Designing a nanobody against Vibrio DNA polymerase III subunit psi

The surface that the binder covers on this target, the psi subunit of Vibrio DNA polymerase III, consists mostly of loops, bordered by a little helix and strand. It mixes charged, polar and nonpolar side chains. The binder is a nanobody with three variable loops, CDR1, CDR2 and CDR3.

Target sequence: MSNQELTYLDEMGIQAYQLSHPDRLHGYSFEGITLPTECKLLLVSPQLPSGATAKLFENILKTVNLTLNDARHLEPEQLPQLNNHSLDWVWFADCAIQEGLSDKVLHSASLANIDGNQAEKRALWQQIQALK

Starting nanobody: QVQLVESGGGLVQAGGSLRLSCAASGFTFSKYPMRWYRQAPGKEREWVAAISSDSGTPYYADSVKGRFTISRDNAKNTVYLQMNSLKPEDTAVYYCNVLISRGGRRARQYWGQGTQVTVSA

All structures and binding effects here are inferred by computation, and none has been observed experimentally. Numbering is sequential along each chain, with no antibody scheme applied. Each variant is built on, and compared with, the parent sequence, meaning the best design so far. The starting nanobody has no reliably predicted position on the target.

(1) The binder is altered by S52A+R105I+A107G, and its predicted grip on the target is thereby loosened. CDR2 loses a hydroxyl, while CDR3 loses a positive charge and gains a flexible glycine. Neither version docks convincingly, so contacts cannot explain the result, and the changes are dropped.

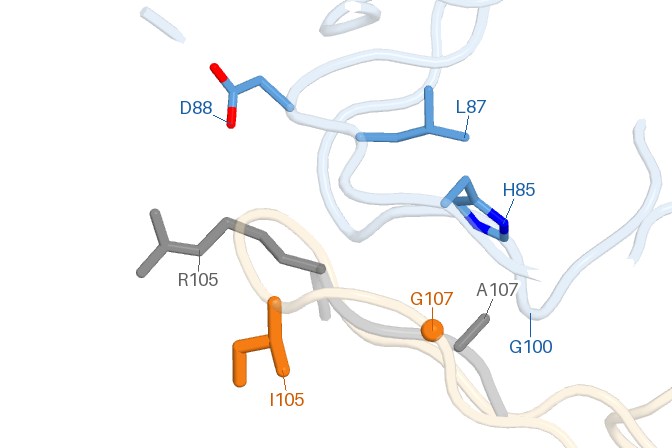
R105I and A107G with target H85, L87, D88 and G100; in close-ups, old side chains are gray, new ones orange and target residues blue. The close-ups each come from a single predicted structure, whose polar contacts are dashed; only those that persist from model to model count as bonds in the text.

(2) Relative to the parent sequence, L99W+S101R+R108L makes the nanobody a poorer predicted binder. All three changes lie in CDR3, where they add a bulky ring and relocate a positive charge. The placement remains uncertain, and no single change can be blamed.

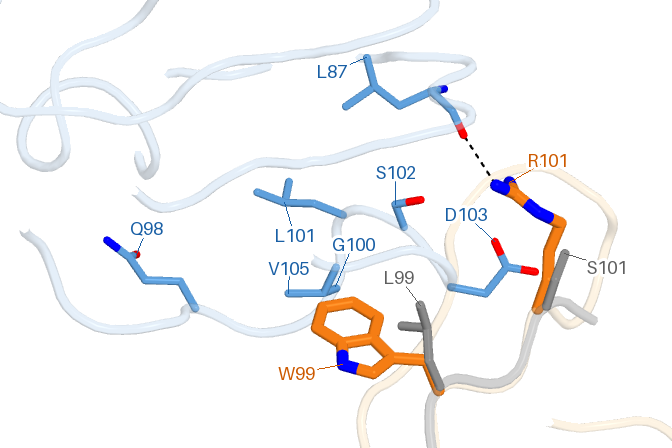
L99W and S101R with target residues including Q98 and G100 to D103, the old binder overlaid on the new pose.

(3) The short version for R35T: worse predicted binding. A long, charged CDR1 side chain becomes a short, neutral one. The arginine's reach or charge may be useful, though there is no dependable pose to show how. R35 stays.

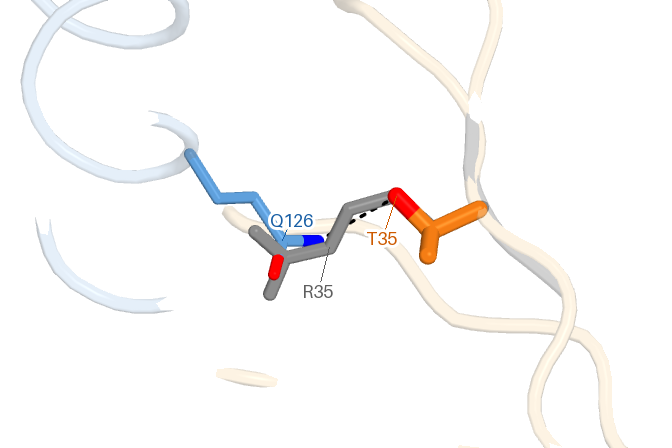
R35T with target Q126, the old binder overlaid on the new pose.

(4) Due to G103A, the modelled interaction is undermined. Even one added methyl group restricts the backbone shapes open to glycine, which could matter in CDR3. With the docking unresolved, that is conjecture.

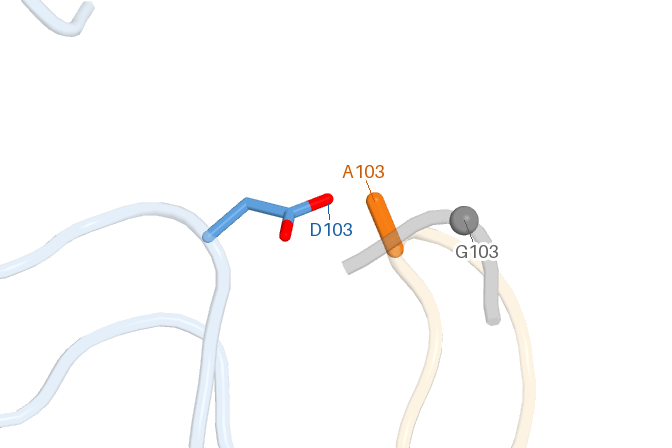
G103A with target D103.

(5) According to the structural model, P33A+G104E+Q109P decreases binding to the target. CDR1 loses a rigid proline, and CDR3 gains one along with a negative charge. Both loops could change shape, but no trustworthy contacts identify the cause.

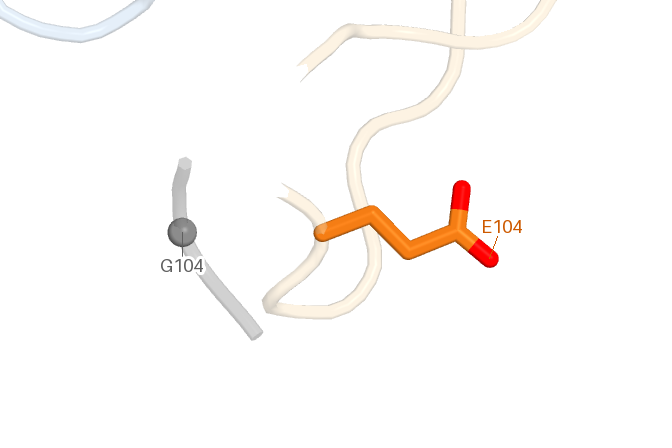
G104E, with the old binder overlaid on the new pose and no target residue near enough to draw.

(6) Predicted binding to the target, given L99F, drops. This CDR3 position stays hydrophobic, but a flat ring replaces the branched leucine. Size or shape may therefore matter here, although the binder still has no settled position.

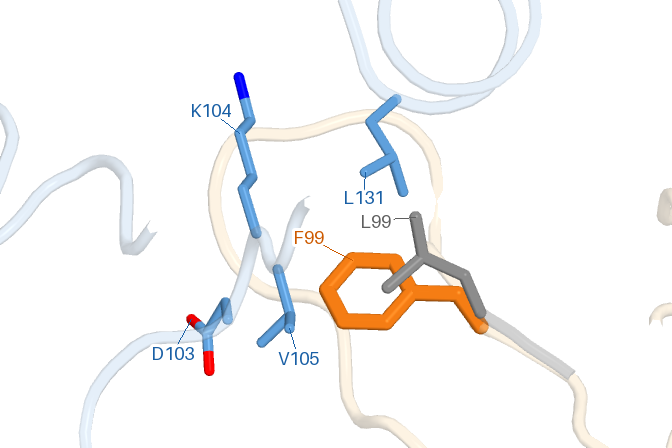
L99F with target D103, K104, V105 and L131, the old binder overlaid on the new pose.

(7) CDR3 is altered by L99F+G103R+R105L, and the computed grip is thereby weakened. The phenylalanine now comes with an arginine in place of glycine and a leucine in place of arginine. These additions do not rescue it, and the pose stays unreliable.

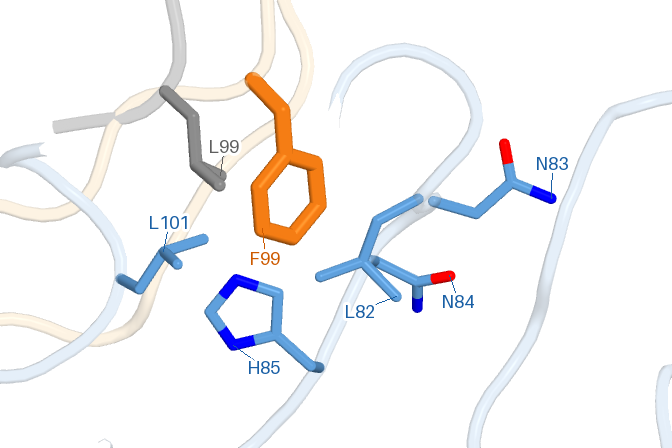
L99F with target L82, N83, N84, H85 and L101.

(8) Compared with the parent sequence, S53I+G103R+R105G yields a poorer binder in the prediction. CDR2 gains a hydrophobic side chain, while an arginine and a glycine trade places in CDR3. Net charge is preserved, but without a credible interface the loss goes unexplained.

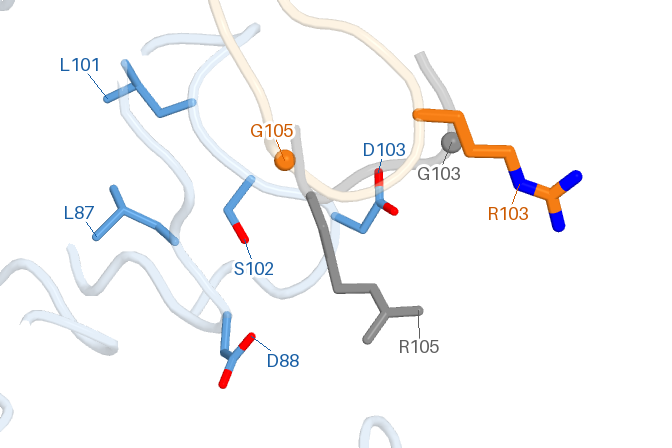
R105G and G103R with target L87, D88, L101, S102 and D103.

(9) The short version for P33N+L99Y+R105L: binding is predicted to weaken. CDR1 gains an amide, and CDR3 loses a charge and gains a ring. Every aromatic tried at binder position 99 has come in a losing variant, though only phenylalanine has been tested alone and none has given a firm pose.

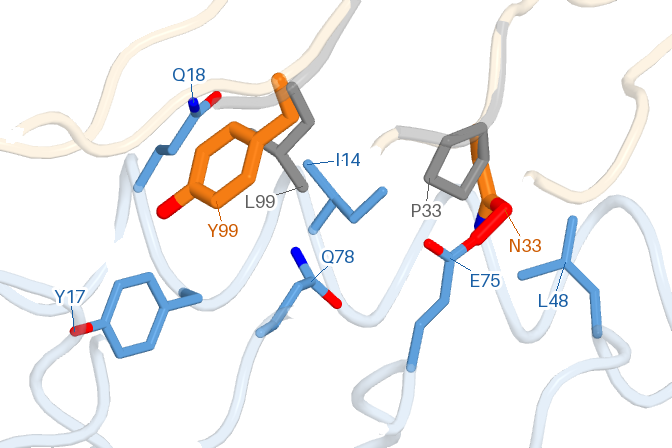
L99Y and P33N with target I14, Y17, Q18, L48, E75 and Q78, the old binder overlaid on the new pose.

(10) With R35T+G104V+R105F, the predicted interaction suffers. CDR1 and CDR3 each lose an arginine, and CDR3 becomes more hydrophobic, yet the binder finds no definite site. R35T is unfavorable alone, so the other changes cannot be judged. The parent sequence is still the starting one.

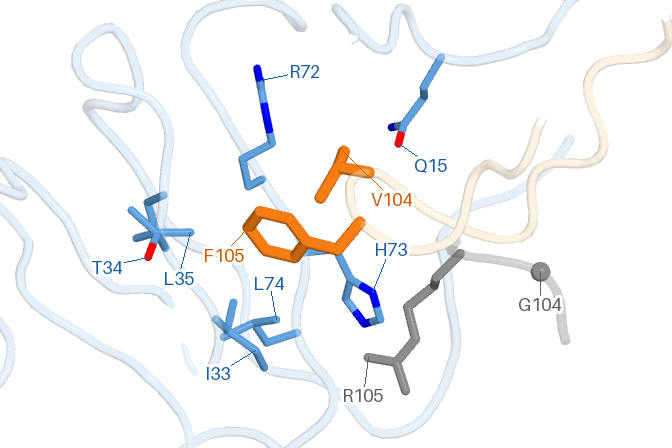
R105F and G104V with target residues including I33, T34, L35, R72, H73 and L74, the old binder overlaid on the new pose.

(11) According to the model, R106T increases binding to the target. The nanobody now adopts a credible pose, in which T106 of CDR3 just brushes target H85 and S86. So light a contact hardly explains the gain. Perhaps removing a long, charged side chain from an arginine-rich loop lets that loop settle against the target. R106T joins the parent sequence.

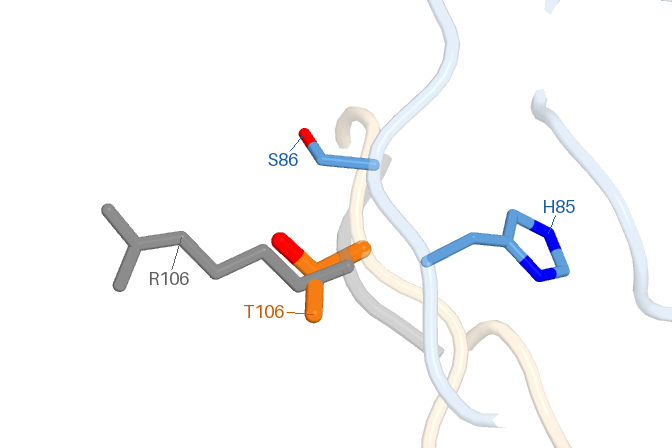
R106T with target H85 and S86.

(12) Given G103H, computed binding drops sharply. Binder G103 only grazes target D103, but with histidine there, the complex can no longer be placed with confidence. Since alanine is also unfavorable, the likely reason is that this part of CDR3 needs glycine's backbone freedom or its lack of bulk. G103 is kept.

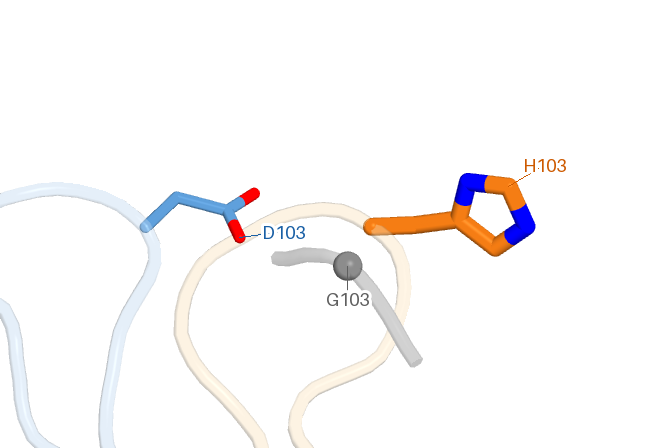
G103H with target D103.

(13) The binder is altered by P33M, and its predicted hold is thereby tightened. The CDR1 proline makes only glancing contact with target Q98 and E99, whereas methionine rests against target P80 and Q98. Its long, flexible, nonpolar side chain plausibly fills the space between the proline ring and the glutamine. M33 is carried forward.

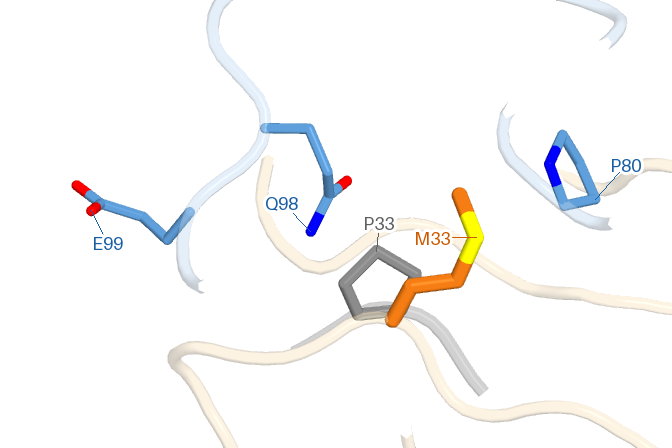
P33M with target P80, Q98 and E99.

(14) Relative to the parent sequence, S101W gives a poorer predicted binder. In CDR3, S101 lies against target G100 and forms a backbone-to-backbone hydrogen bond with it. Tryptophan gives up both interactions and leans on target L101, S102 and D103, while binder R105 gains a backbone hydrogen bond to target S86. The new contacts apparently fail to compensate, perhaps because the large ring pushes the loop away from G100. The change is discarded.

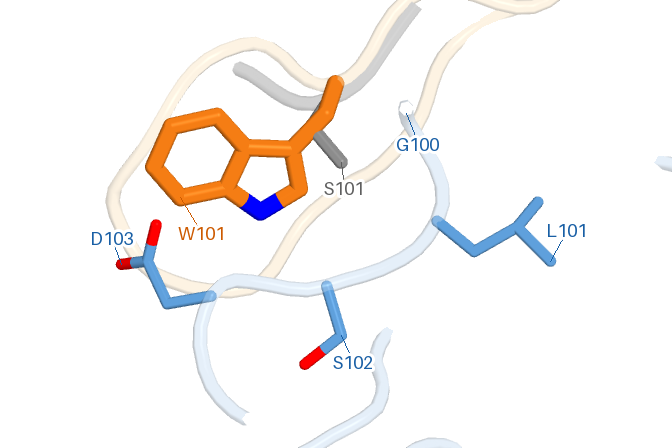
S101W with target G100, L101, S102 and D103.

(15) The short version for S53G+S101L+G104D: much better predicted binding. In CDR2, position 53 loses its hydrogen bond to target Q98 and now only skims it. In CDR3, position 104 goes from a faint touch on target D103 to no lasting contact. Binder L101 lacks the serine's backbone hydrogen bond, but it stays against target G100 and also covers target L101, S102 and D103. This broader packing is an attractive explanation, although the changes arrive together and none can take the credit alone. All three enter the parent sequence.

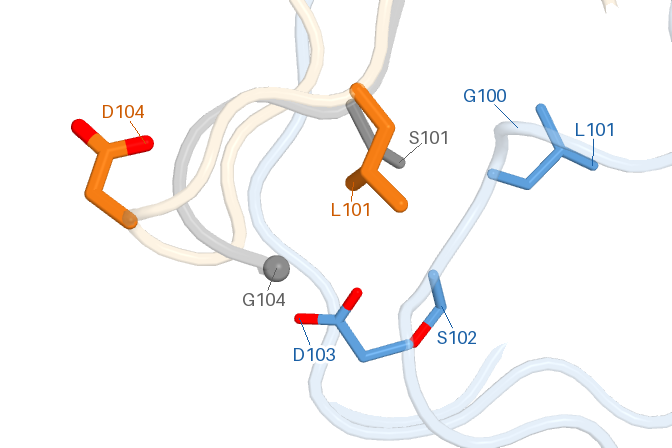
S101L and G104D with target G100, L101, S102 and D103.

(16) Due to L101Q, the modelled interaction is severely undermined. Glutamine restores the backbone hydrogen bond to target G100 and still meets target L101 and S102, but it loses the packing against G100 and D103. In CDR1, M33 also loses its packing with target Q98. Taken with the serine and tryptophan results, this suggests that a medium-sized nonpolar side chain fits here and is worth more than the hydrogen bond. The leucine stays.

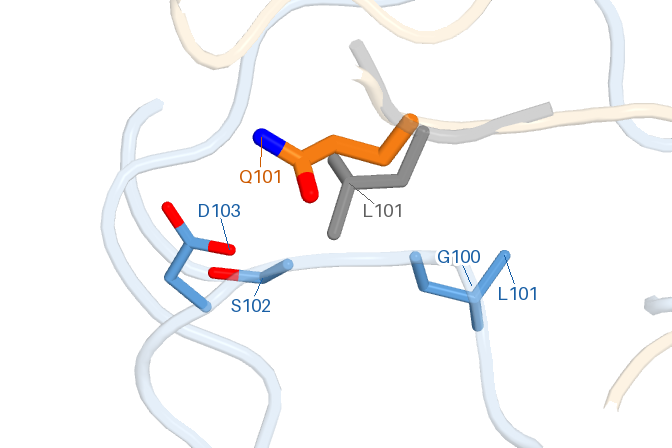
L101Q with target G100, L101, S102 and D103.

(17) According to the structural model, R105S leaves binding essentially unaffected. This CDR3 arginine forms a salt bridge with target D88 but also sits near the positive charge of target K104. Serine removes both the attraction and the repulsion, which may roughly cancel, and it preserves the backbone-to-backbone hydrogen bond with target L87. The parent sequence retains R105.

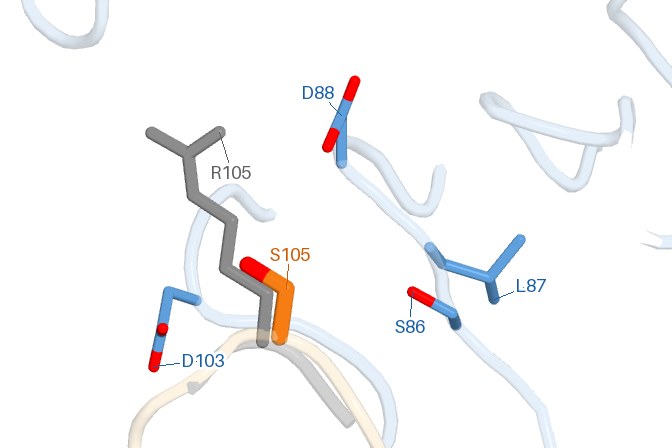
R105S with target S86, L87, D88 and D103.

(18) Expected binding, given K31R+M33S+T106S, falls steeply. In CDR1, R31 forms a salt bridge with target E99, where lysine simply rests against it. S33, however, loses target P80 and scarcely reaches Q98. In CDR3, S106 touches target H85 and S86 as lightly as threonine does. The lost methionine packing is the likeliest cause, in keeping with variant 13, but this combination does not isolate it. None of the changes is kept.

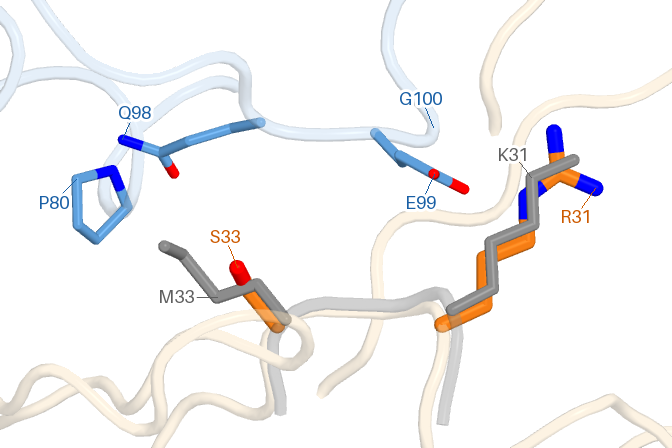
K31R and M33S with target P80, Q98, E99 and G100.

The best design overall is variant 15, which carries P33M+S53G+S101L+G104D+R106T. It is predicted to bind far better than the starting nanobody, and its interface is modelled with confidence.

Final nanobody: QVQLVESGGGLVQAGGSLRLSCAASGFTFSKYMMRWYRQAPGKEREWVAAISGDSGTPYYADSVKGRFTISRDNAKNTVYLQMNSLKPEDTAVYYCNVLILRGDRTARQYWGQGTQVTVSA

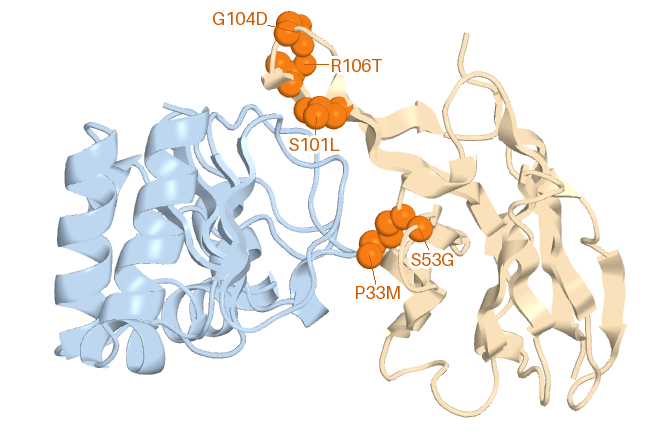
The whole final complex, with the target pale blue, the binder pale orange and side chains that differ from the start as orange spheres.

The predictions favor a binder that packs closely against two patches of this target. One is the loop from target G100 to D103, best matched here by leucine at binder position 101, with binder Y32 also against G100. The other centers on target P80, which meets binder M33, R35, W47, A50 and Y59. A long nonpolar side chain at position 33 suits this patch and also reaches target Q98.

Between these patches, the modelled interface uses arginine at binder position 35 to hydrogen-bond with the backbone of target P80 and L82, and leucine at 99 to lie against target L82, N83 and H85. Binder Q109 hydrogen-bonds with target N83 and N84. Binder A107 and R105 pair their backbones with target H85 and L87, and at 105 serine serves about as well as arginine. The predictions also prefer glycine at binder position 103 and threonine over arginine at 106.

The changes they disfavor are replacing binder G103, shortening R35, putting an aromatic ring at 99, placing tryptophan or a polar residue at 101 and, probably, shrinking M33. On this surface, an added salt bridge or hydrogen bond is not expected to make up for lost packing.